# Reading an antibody interface with a MoaD/ThiS family protein

The target, a MoaD/ThiS family protein from Actinomycetota: MITVRFFAAAADAAGTESLELDASGLESVGAVAEQLADRFGGELRRVIDRSSFLLNGERVETVHSIAPGDAIDVLPPFAGG

The starting antibody Fv: VH: QVQLLQGGAGLLKPSETLSLTCAVYGGSVSDYYYSWIRQPPGKGLEWIGEIYRRGSTFYNPSLESRISISVDTSKNQVFLRVRFVTAADTAVYFCSGIVTGRGIYNRREIWGQGTMVTVSS VL: DIVMTQSPLSLPVTPGEPASISCRSSQSLLTSNGNSLLVWYLQKPGQAPHLLIYLASNLDSGVPGRFSGSGSGTDFTLKISRVEVEDVGVYYCMQDWSAPLTFGQGTKLEIK

Here is the predicted structure of the unmutated complex.
Amino acid sequence: MITVRFFAAAADAAGTESLELDASGLESVGAVAEQLADRFGGELRRVIDRSSFLLNGERVETVHSIAPGDAIDVLPPFAGG
Amino acid sequence: QVQLLQGGAGLLKPSETLSLTCAVYGGSVSDYYYSWIRQPPGKGLEWIGEIYRRGSTFYNPSLESRISISVDTSKNQVFLRVRFVTAADTAVYFCSGIVTGRGIYNRREIWGQGTMVTVSS
Amino acid sequence: DIVMTQSPLSLPVTPGEPASISCRSSQSLLTSNGNSLLVWYLQKPGQAPHLLIYLASNLDSGVPGRFSGSGSGTDFTLKISRVEVEDVGVYYCMQDWSAPLTFGQGTKLEIK
Repeated sequence: MITVRFFAAAADAAGTESLELDASGLESVGAVAEQLADRFGGELRRVIDRSSFLLNGERVETVHSIAPGDAIDVLPPFAGG
Repeated sequence: QVQLLQGGAGLLKPSETLSLTCAVYGGSVSDYYYSWIRQPPGKGLEWIGEIYRRGSTFYNPSLESRISISVDTSKNQVFLRVRFVTAADTAVYFCSGIVTGRGIYNRREIWGQGTMVTVSS
Repeated sequence: DIVMTQSPLSLPVTPGEPASISCRSSQSLLTSNGNSLLVWYLQKPGQAPHLLIYLASNLDSGVPGRFSGSGSGTDFTLKISRVEVEDVGVYYCMQDWSAPLTFGQGTKLEIK
């Protein structure tokens, strides 16, 4: 099980601030992100496609591996001037 | 109860910048995320982009290099800018708001009345 | 981009008769939760579009019960069981699966 926390626009799009995800068969942060996008579609897919991620509090790239009990934070961009 | 009232209109020349406003009355601009949609005369609808209350924007790739969407919470308004307009940008422009924080099962939308923009050739 | 194809594009109807509008997407709009991210709008003459149906089949608040939506994945239908004069306008389907959000061409419903 992986804990996912959604911030700002990600929380709005997901309709929740957090959830537990069964990540069996998922090997990376990017795979988790795609499963979340496929689960909710639409708004969350748009937000995730532009988001950065923390794994257990540290910024990671999407290729980074995951393990049971990990926490992933979804951090969307803000309006970049 | 909550209304979106659009401001601006008119005739633009090619290469000018289109600036449109969408004012929120009877509620807070922060209660919605906003989309801009346009409709050329006699034609269908085209999604321009959207903005979330904390400023995250998402744009139609076909327009992304020329547009910006912003929110001014002190004025309770949403804005659209389109740079370097051409005759192809002639359309009615709509703003719409979708209530945030309710998930996909309780969708609620409000729409502005539309603003006609004409770009002379 | 996901292409949304509506048929018919023009739909003349006698009041009191049923109407049916088809919308097809170039790829599935079905989420892993079983929701199809398909929205229907009506644009009455001289007005902005307004929401009729979301998630393919959920009626917006205040939409008359004579309207219904069905379908899943790629094929969707809007039905009006008995058309009334106030139903005149252009009906659009829209996909909310991925950006850019895209609309069907529109179906103009007219009283004949």

The site includes the target's helical residues Asp12, Glu43, Arg45, Arg46, Val47 and Arg50, and a loop carrying Gly41 and Gly42. Numbering runs sequentially along each chain, not by an antibody scheme. All structures and effects on binding here are computed, not measured.

## Light-chain threonine 31 to isoleucine, asparagine 33 to phenylalanine, serine 98 to lysine

Q: How do these swaps in CDR-L1 and CDR-L3 fare?

A: The modelled interface deteriorates sharply. The original residues only graze target Asp38, Arg39 and Arg45, respectively. Larger side chains may crowd this edge, but no reliable pose emerges to show it.

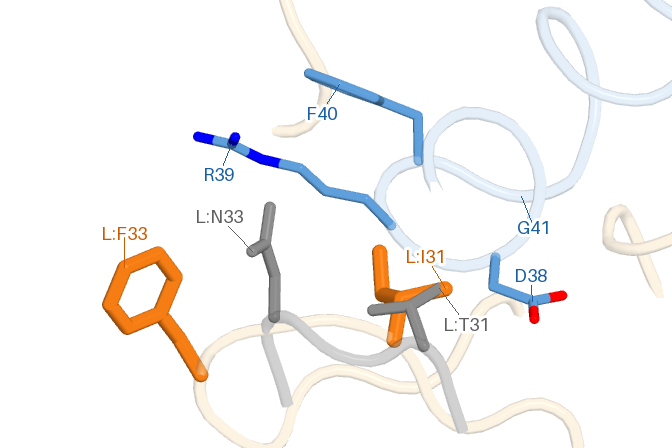
Light-chain Ile31 and Phe33 overlaid on the earlier pose near target Asp38 and Arg39, with old side chains gray, new ones orange and the target blue. Each close-up shows one of several predicted models, with close polar atoms joined by dashes; some don't hold up in repeat predictions, and the text doesn't count them.

## Heavy-chain glutamate 50 to glutamine, light-chain aspartate 96 to methionine

Q: What follows from neutralizing these acids?

A: The modelled interface deteriorates greatly. Both originally form salt bridges with target Arg46. The new pose is uncertain, but leaving that arginine without either counter-charge is a plausible cost.

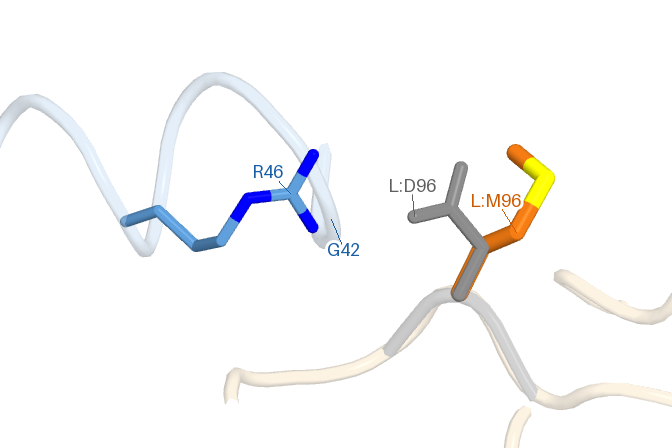
Light-chain Met96 overlaid on the earlier pose near target Gly42 and Arg46.

## Light-chain threonine 31 to tryptophan, leucine 37 to histidine, alanine 99 to glycine

Q: What does this combination do?

A: The modelled interface deteriorates. Beforehand, light-chain Thr31 brushes target Asp38, Leu37 rests on target Gly41, and Ala99 lies against target Arg46. Packing may suffer, though the replacements cannot be placed with confidence.

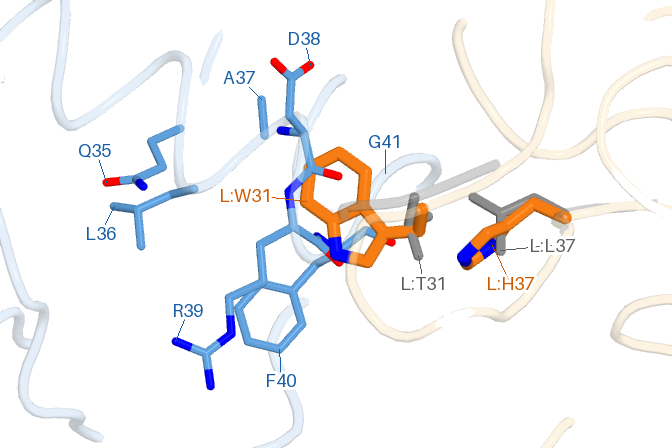
Light-chain Trp31 and His37 overlaid on the earlier pose near target Asp38 and Gly41.

## Light-chain tryptophan 97 to tyrosine

Q: What happens with a different aromatic in CDR-L3?

A: The modelled interface deteriorates. Light-chain Trp97 lies against target Arg45, and its broad ring probably covers the arginine better than tyrosine can. The new pose is unresolved.

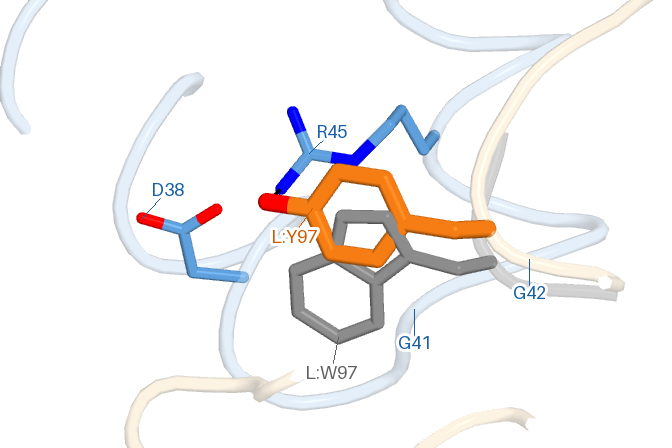
Light-chain tryptophan 97 to tyrosine, with target Gly42 and Arg45.

## Heavy-chain glycine 101 to valine, light-chain aspartate 96 to glycine and leucine 101 to arginine

Q: How does changing both CDR3 loops turn out?

A: The modelled interface deteriorates badly, with no dependable pose. Heavy-chain Gly101 only skims target Asp12, whereas both light-chain residues engage target Arg46. Removing an acid and adding a positive charge there could repel it.

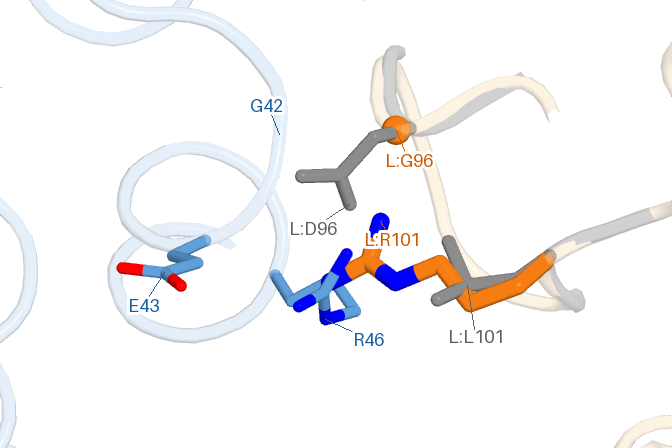
Light-chain Gly96 and Arg101 overlaid on the earlier pose near target Glu43 and Arg46.

## Heavy-chain glycine 55 to arginine

Q: What does a long side chain do here in CDR-H2?

A: The modelled interface deteriorates. Heavy-chain Gly55 hardly reaches target Ala79, and the new pose is uncertain, so contacts explain little. The loop may need glycine's backbone freedom.

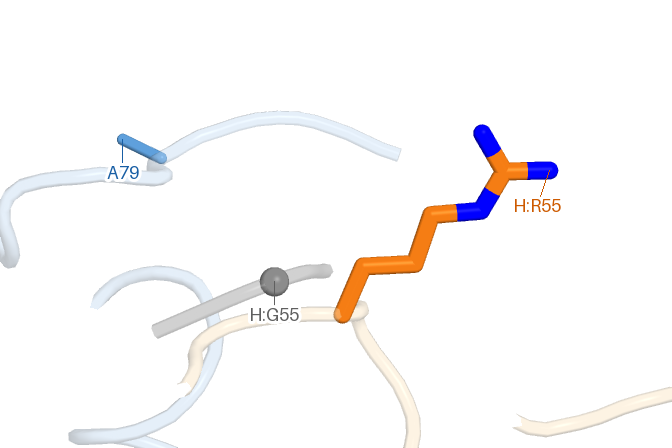
Heavy-chain glycine 55 to arginine, with target Ala79.

## Light-chain leucine 101 to glutamine

Q: What is the effect of a polar swap at this CDR-L3 position?

A: The modelled interface deteriorates. Light-chain Leu101 sits against target Arg46. No trustworthy pose results, but a nonpolar neighbour may better suit the arginine's hydrocarbon stem.

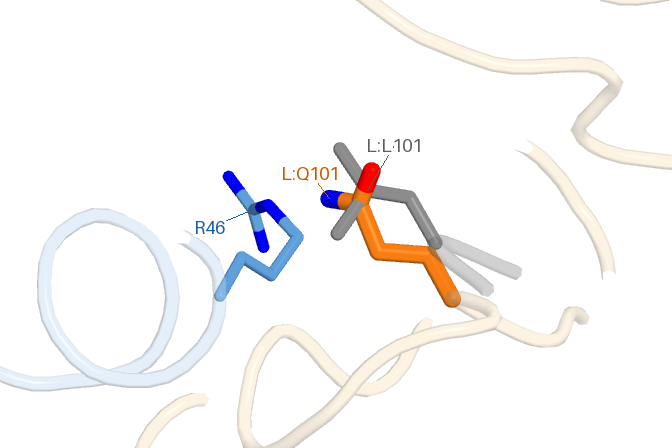
Light-chain leucine 101 to glutamine, with target Arg46.

## Heavy-chain tyrosine 52 to lysine, glycine 55 to valine, glycine 101 to glutamate

Q: How do these swaps in CDR-H2 and CDR-H3 fare?

A: A large deterioration of the modelled interface follows. Heavy-chain Tyr52 covers target Ala9 and Val47, a nonpolar patch that seems ill suited to lysine. Both glycines, marginal contacts before, also change, and no reliable pose separates the effects.

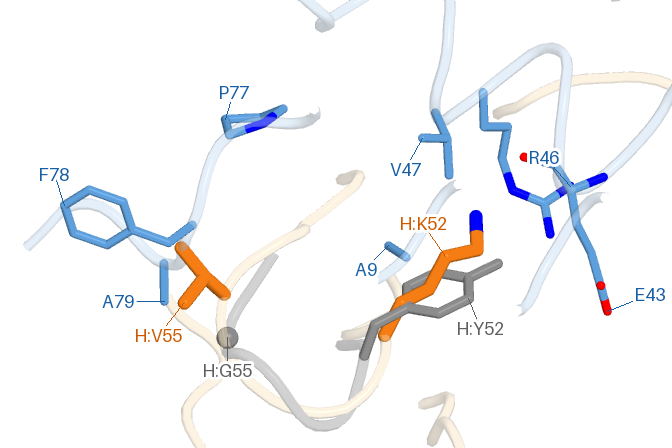
Heavy-chain Lys52 and Val55 overlaid on the earlier pose near target Ala9, Val47 and Ala79.

## Heavy-chain arginine 53 to tyrosine, glycine 55 to asparagine, phenylalanine 58 to tryptophan

Q: What comes of reworking CDR-H2 this way?

A: The modelled interface deteriorates. Heavy-chain Arg53 originally pairs with target Asp12, and heavy-chain Phe58 nestles against target Arg46, Val47 and Arg50. Lost charge, extra bulk or the missing glycine could each matter, and the pose is undetermined.

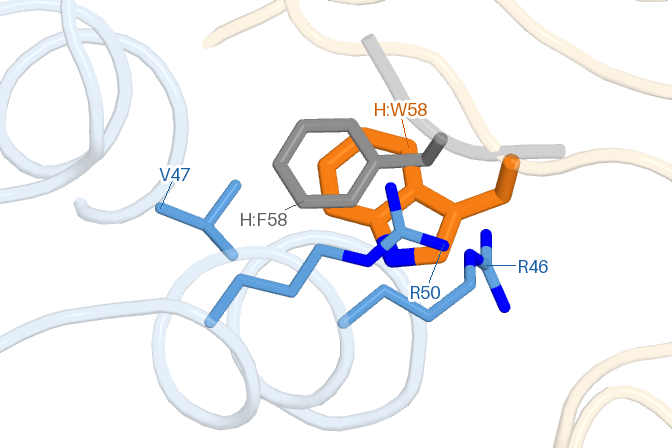
Heavy-chain phenylalanine 58 to tryptophan, with target Arg46, Val47 and Arg50.

## Heavy-chain glycine 55 to isoleucine, light-chain serine 32 to tyrosine and alanine 99 to tryptophan

Q: What happens when these small residues grow?

A: The modelled interface deteriorates steeply. Heavy-chain Gly55 and light-chain Ser32 make only glancing contacts, while light-chain Ala99 already meets target Arg46. Crowding is plausible, though there is no firm pose to inspect.

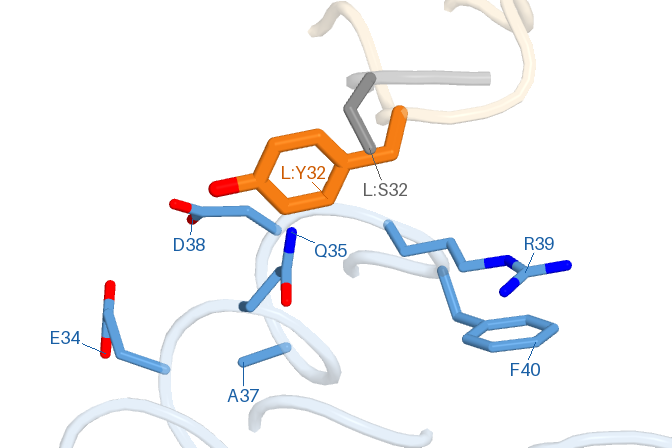
Light-chain Tyr32 overlaid on the earlier pose near target Asp38 and Arg39.

## Heavy-chain phenylalanine 58 to methionine, arginine 102 to glutamate

Q: How does this pair in CDR-H2 and CDR-H3 fare?

A: The modelled interface improves, and this becomes the working design. Heavy-chain Met58 keeps the phenylalanine's contacts with target Arg46, Val47 and Arg50, while position 102 has no steady contact before or after.

The pose shifts. Heavy-chain Tyr52 leaves target Ala9 for Ala13 and Glu43, heavy-chain Arg53 trades its salt bridge with target Asp12 for a backbone hydrogen bond, and heavy-chain Glu50 stops packing against target Arg46. Methionine's flexibility or the charge reversal may allow this, but neither swap is tested alone.

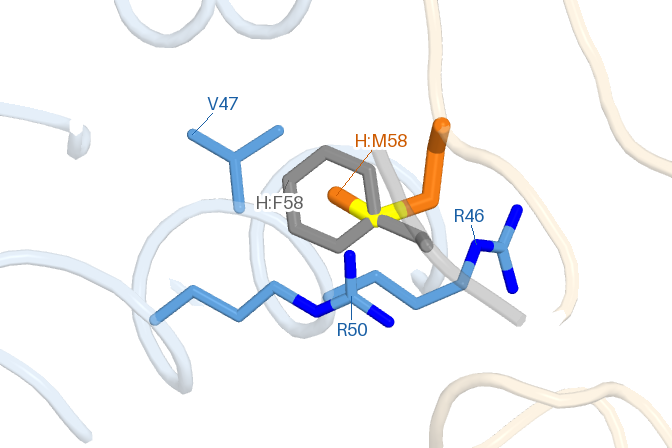
Heavy-chain phenylalanine 58 to methionine, with target Arg46, Val47 and Arg50.

## Light-chain leucine 37 to serine, alanine 99 to glutamine

Q: What do these polar swaps do?

A: The modelled interface deteriorates heavily. In the working design, light-chain Leu37 brushes target Gly42 and Arg45, and light-chain Ala99 lies against target Arg46. These spots may prefer nonpolar residues, but the new pose is unreliable.

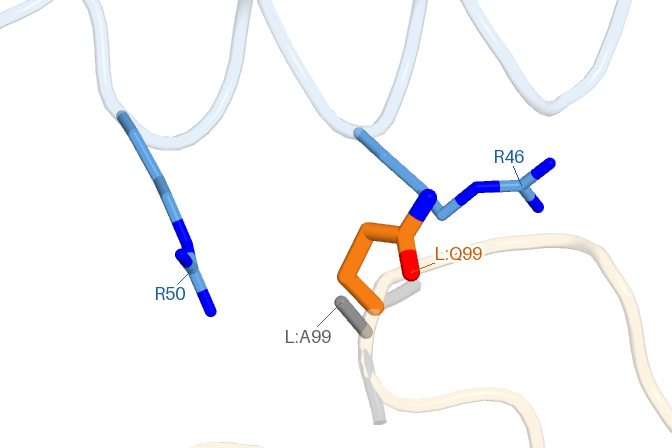
Light-chain Gln99 overlaid on the earlier pose near target Arg46 and Arg50.

## Heavy-chain isoleucine 104 to glycine

Q: What follows from removing this CDR-H3 side chain?

A: The modelled interface improves, so the swap is kept. Heavy-chain Ile104 presses on target Gly41, whereas glycine only skims target Phe40 and Gly41.

New hydrogen bonds join heavy-chain Thr100 to target Glu43, the backbones of heavy-chain Gly103 and target Arg39, and light-chain Asn33 to the backbone of target Asp38. Light-chain Ala99 loses its contact with target Arg46. Shedding bulk probably lets the loop settle against the target's backbone.

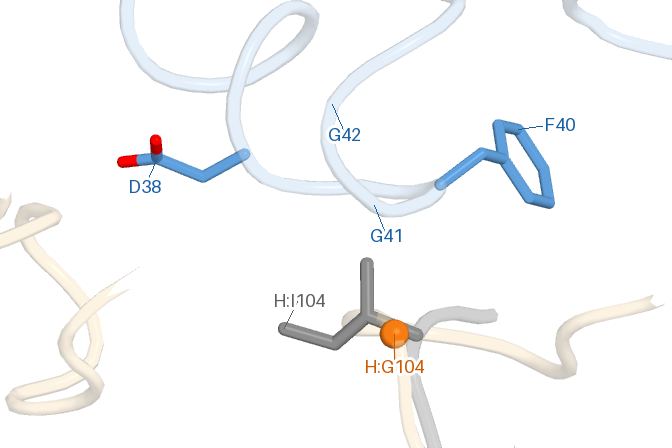
Heavy-chain isoleucine 104 to glycine, with target Phe40 and Gly41.

## Light-chain aspartate 96 to valine

Q: How does this CDR-L3 swap fare alone?

A: The modelled interface deteriorates sharply. Valine keeps the backbone hydrogen bond to target Arg46 but forfeits the salt bridge. The pose moves, parting heavy-chain Tyr52 from target Ala13, heavy-chain Gly55 from target Asp12, and light-chain Thr31 from target Asp38. In this setting, the charge pair seems to steady the pose.

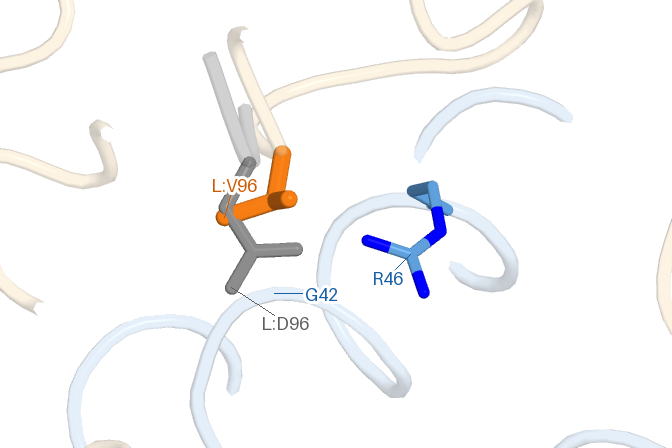
Light-chain aspartate 96 to valine, with target Gly42 and Arg46.

## Light-chain threonine 31 to glutamine, asparagine 33 to lysine, aspartate 96 to valine

Q: What happens when that valine comes with CDR-L1 swaps?

A: The modelled interface improves, and all three swaps enter the working design. Light-chain Val96 again holds target Arg46 through its backbone alone. Light-chain Gln31 and Lys33 preserve the packing and hydrogen bond their predecessors make with target Asp38. Heavy-chain Tyr33 gains a hydrogen bond to target Glu43, and light-chain Leu37 settles on target Gly41.

Since valine alone is costly, the CDR-L1 pair appears to compensate. Lysine's charge may suit target Asp38, though no salt bridge appears and the pair's individual roles are unknown.

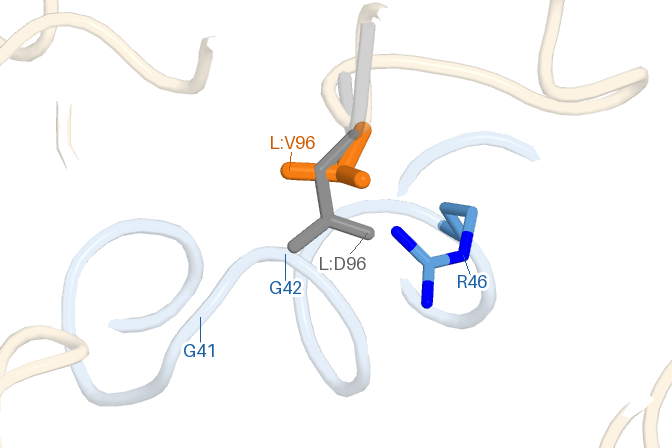
Light-chain aspartate 96 to valine, with target Gly41, Gly42 and Arg46.

## Light-chain tryptophan 97 to aspartate

Q: What does an acid do in place of this ring?

A: The modelled interface deteriorates greatly. A salt bridge replaces the packing against target Arg45. Light-chain Leu37 gains contact with target Gly42, while heavy-chain Tyr52 loses target Ala13. Together with the tyrosine result, this suggests that broad coverage of the arginine matters more than matching its charge.

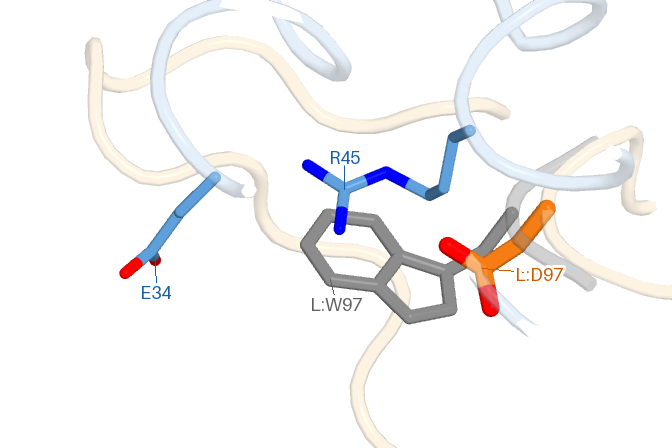
Light-chain tryptophan 97 to aspartate, with target Glu34 and Arg45.

## Light-chain serine 32 to leucine, lysine 33 to serine, leucine 37 to phenylalanine

Q: How does this version of CDR-L1 fare?

A: The modelled interface deteriorates severely, and the pose shifts. Light-chain positions 32 and 33 give up their hydrogen bonds to target Asp38: Leu32 lands on target Gly15 and Thr16, and Ser33 bonds to target Asp12. Light-chain position 37 moves from target Gly41 to Glu43. Heavy-chain Tyr33 and Tyr52 lose contacts too, so the new ones apparently cannot replace the old.

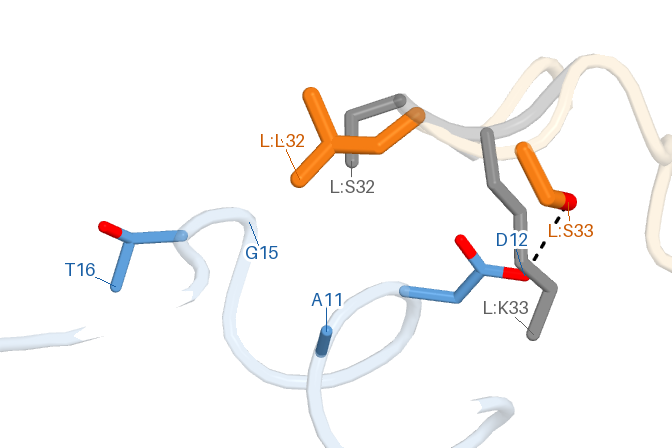
Light-chain Leu32 and Ser33 near target Asp12, Gly15 and Thr16, with the old binder overlaid on the new pose.

## The resulting design

The best design overall: VH: QVQLLQGGAGLLKPSETLSLTCAVYGGSVSDYYYSWIRQPPGKGLEWIGEIYRRGSTMYNPSLESRISISVDTSKNQVFLRVRFVTAADTAVYFCSGIVTGEGGYNRREIWGQGTMVTVSS VL: DIVMTQSPLSLPVTPGEPASISCRSSQSLLQSKGNSLLVWYLQKPGQAPHLLIYLASNLDSGVPGRFSGSGSGTDFTLKISRVEVEDVGVYYCMQVWSAPLTFGQGTKLEIK

It carries heavy-chain Met58, Glu102 and Gly104 with light-chain Gln31, Lys33 and Val96. Its modelled interface improves greatly on the start and is predicted with confidence.

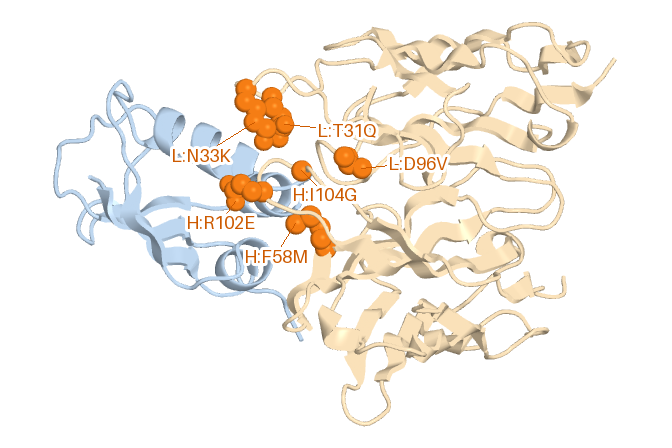
The final complex, with the target pale blue, the binder pale orange and changed side chains as orange spheres.

## What this target wants

Around target Arg46 and Val47, the predictions favor an acid at heavy-chain 50 and packing from heavy-chain Tyr52, heavy-chain Met58 and light-chain Leu101. Target Arg45 is best served by light-chain Trp97. Hydrogen bonds carry much of the rest: heavy-chain residues 53 to 56 surround target Asp12, heavy-chain Tyr33 and Thr100 hold target Glu43, and polar light-chain residues 32 and 33 meet target Asp38. Glycines at heavy-chain 103 and 104 pair with the backbone of target Arg39 and Phe40, beside light-chain Leu37 on target Gly41.

The predictions disfavor bulk at heavy-chain 55 and 104, a smaller residue at light-chain 97, and a polar one at light-chain 101. They also disfavor removing light-chain Asp96 on its own, a loss tolerated here only alongside light-chain Gln31 and Lys33.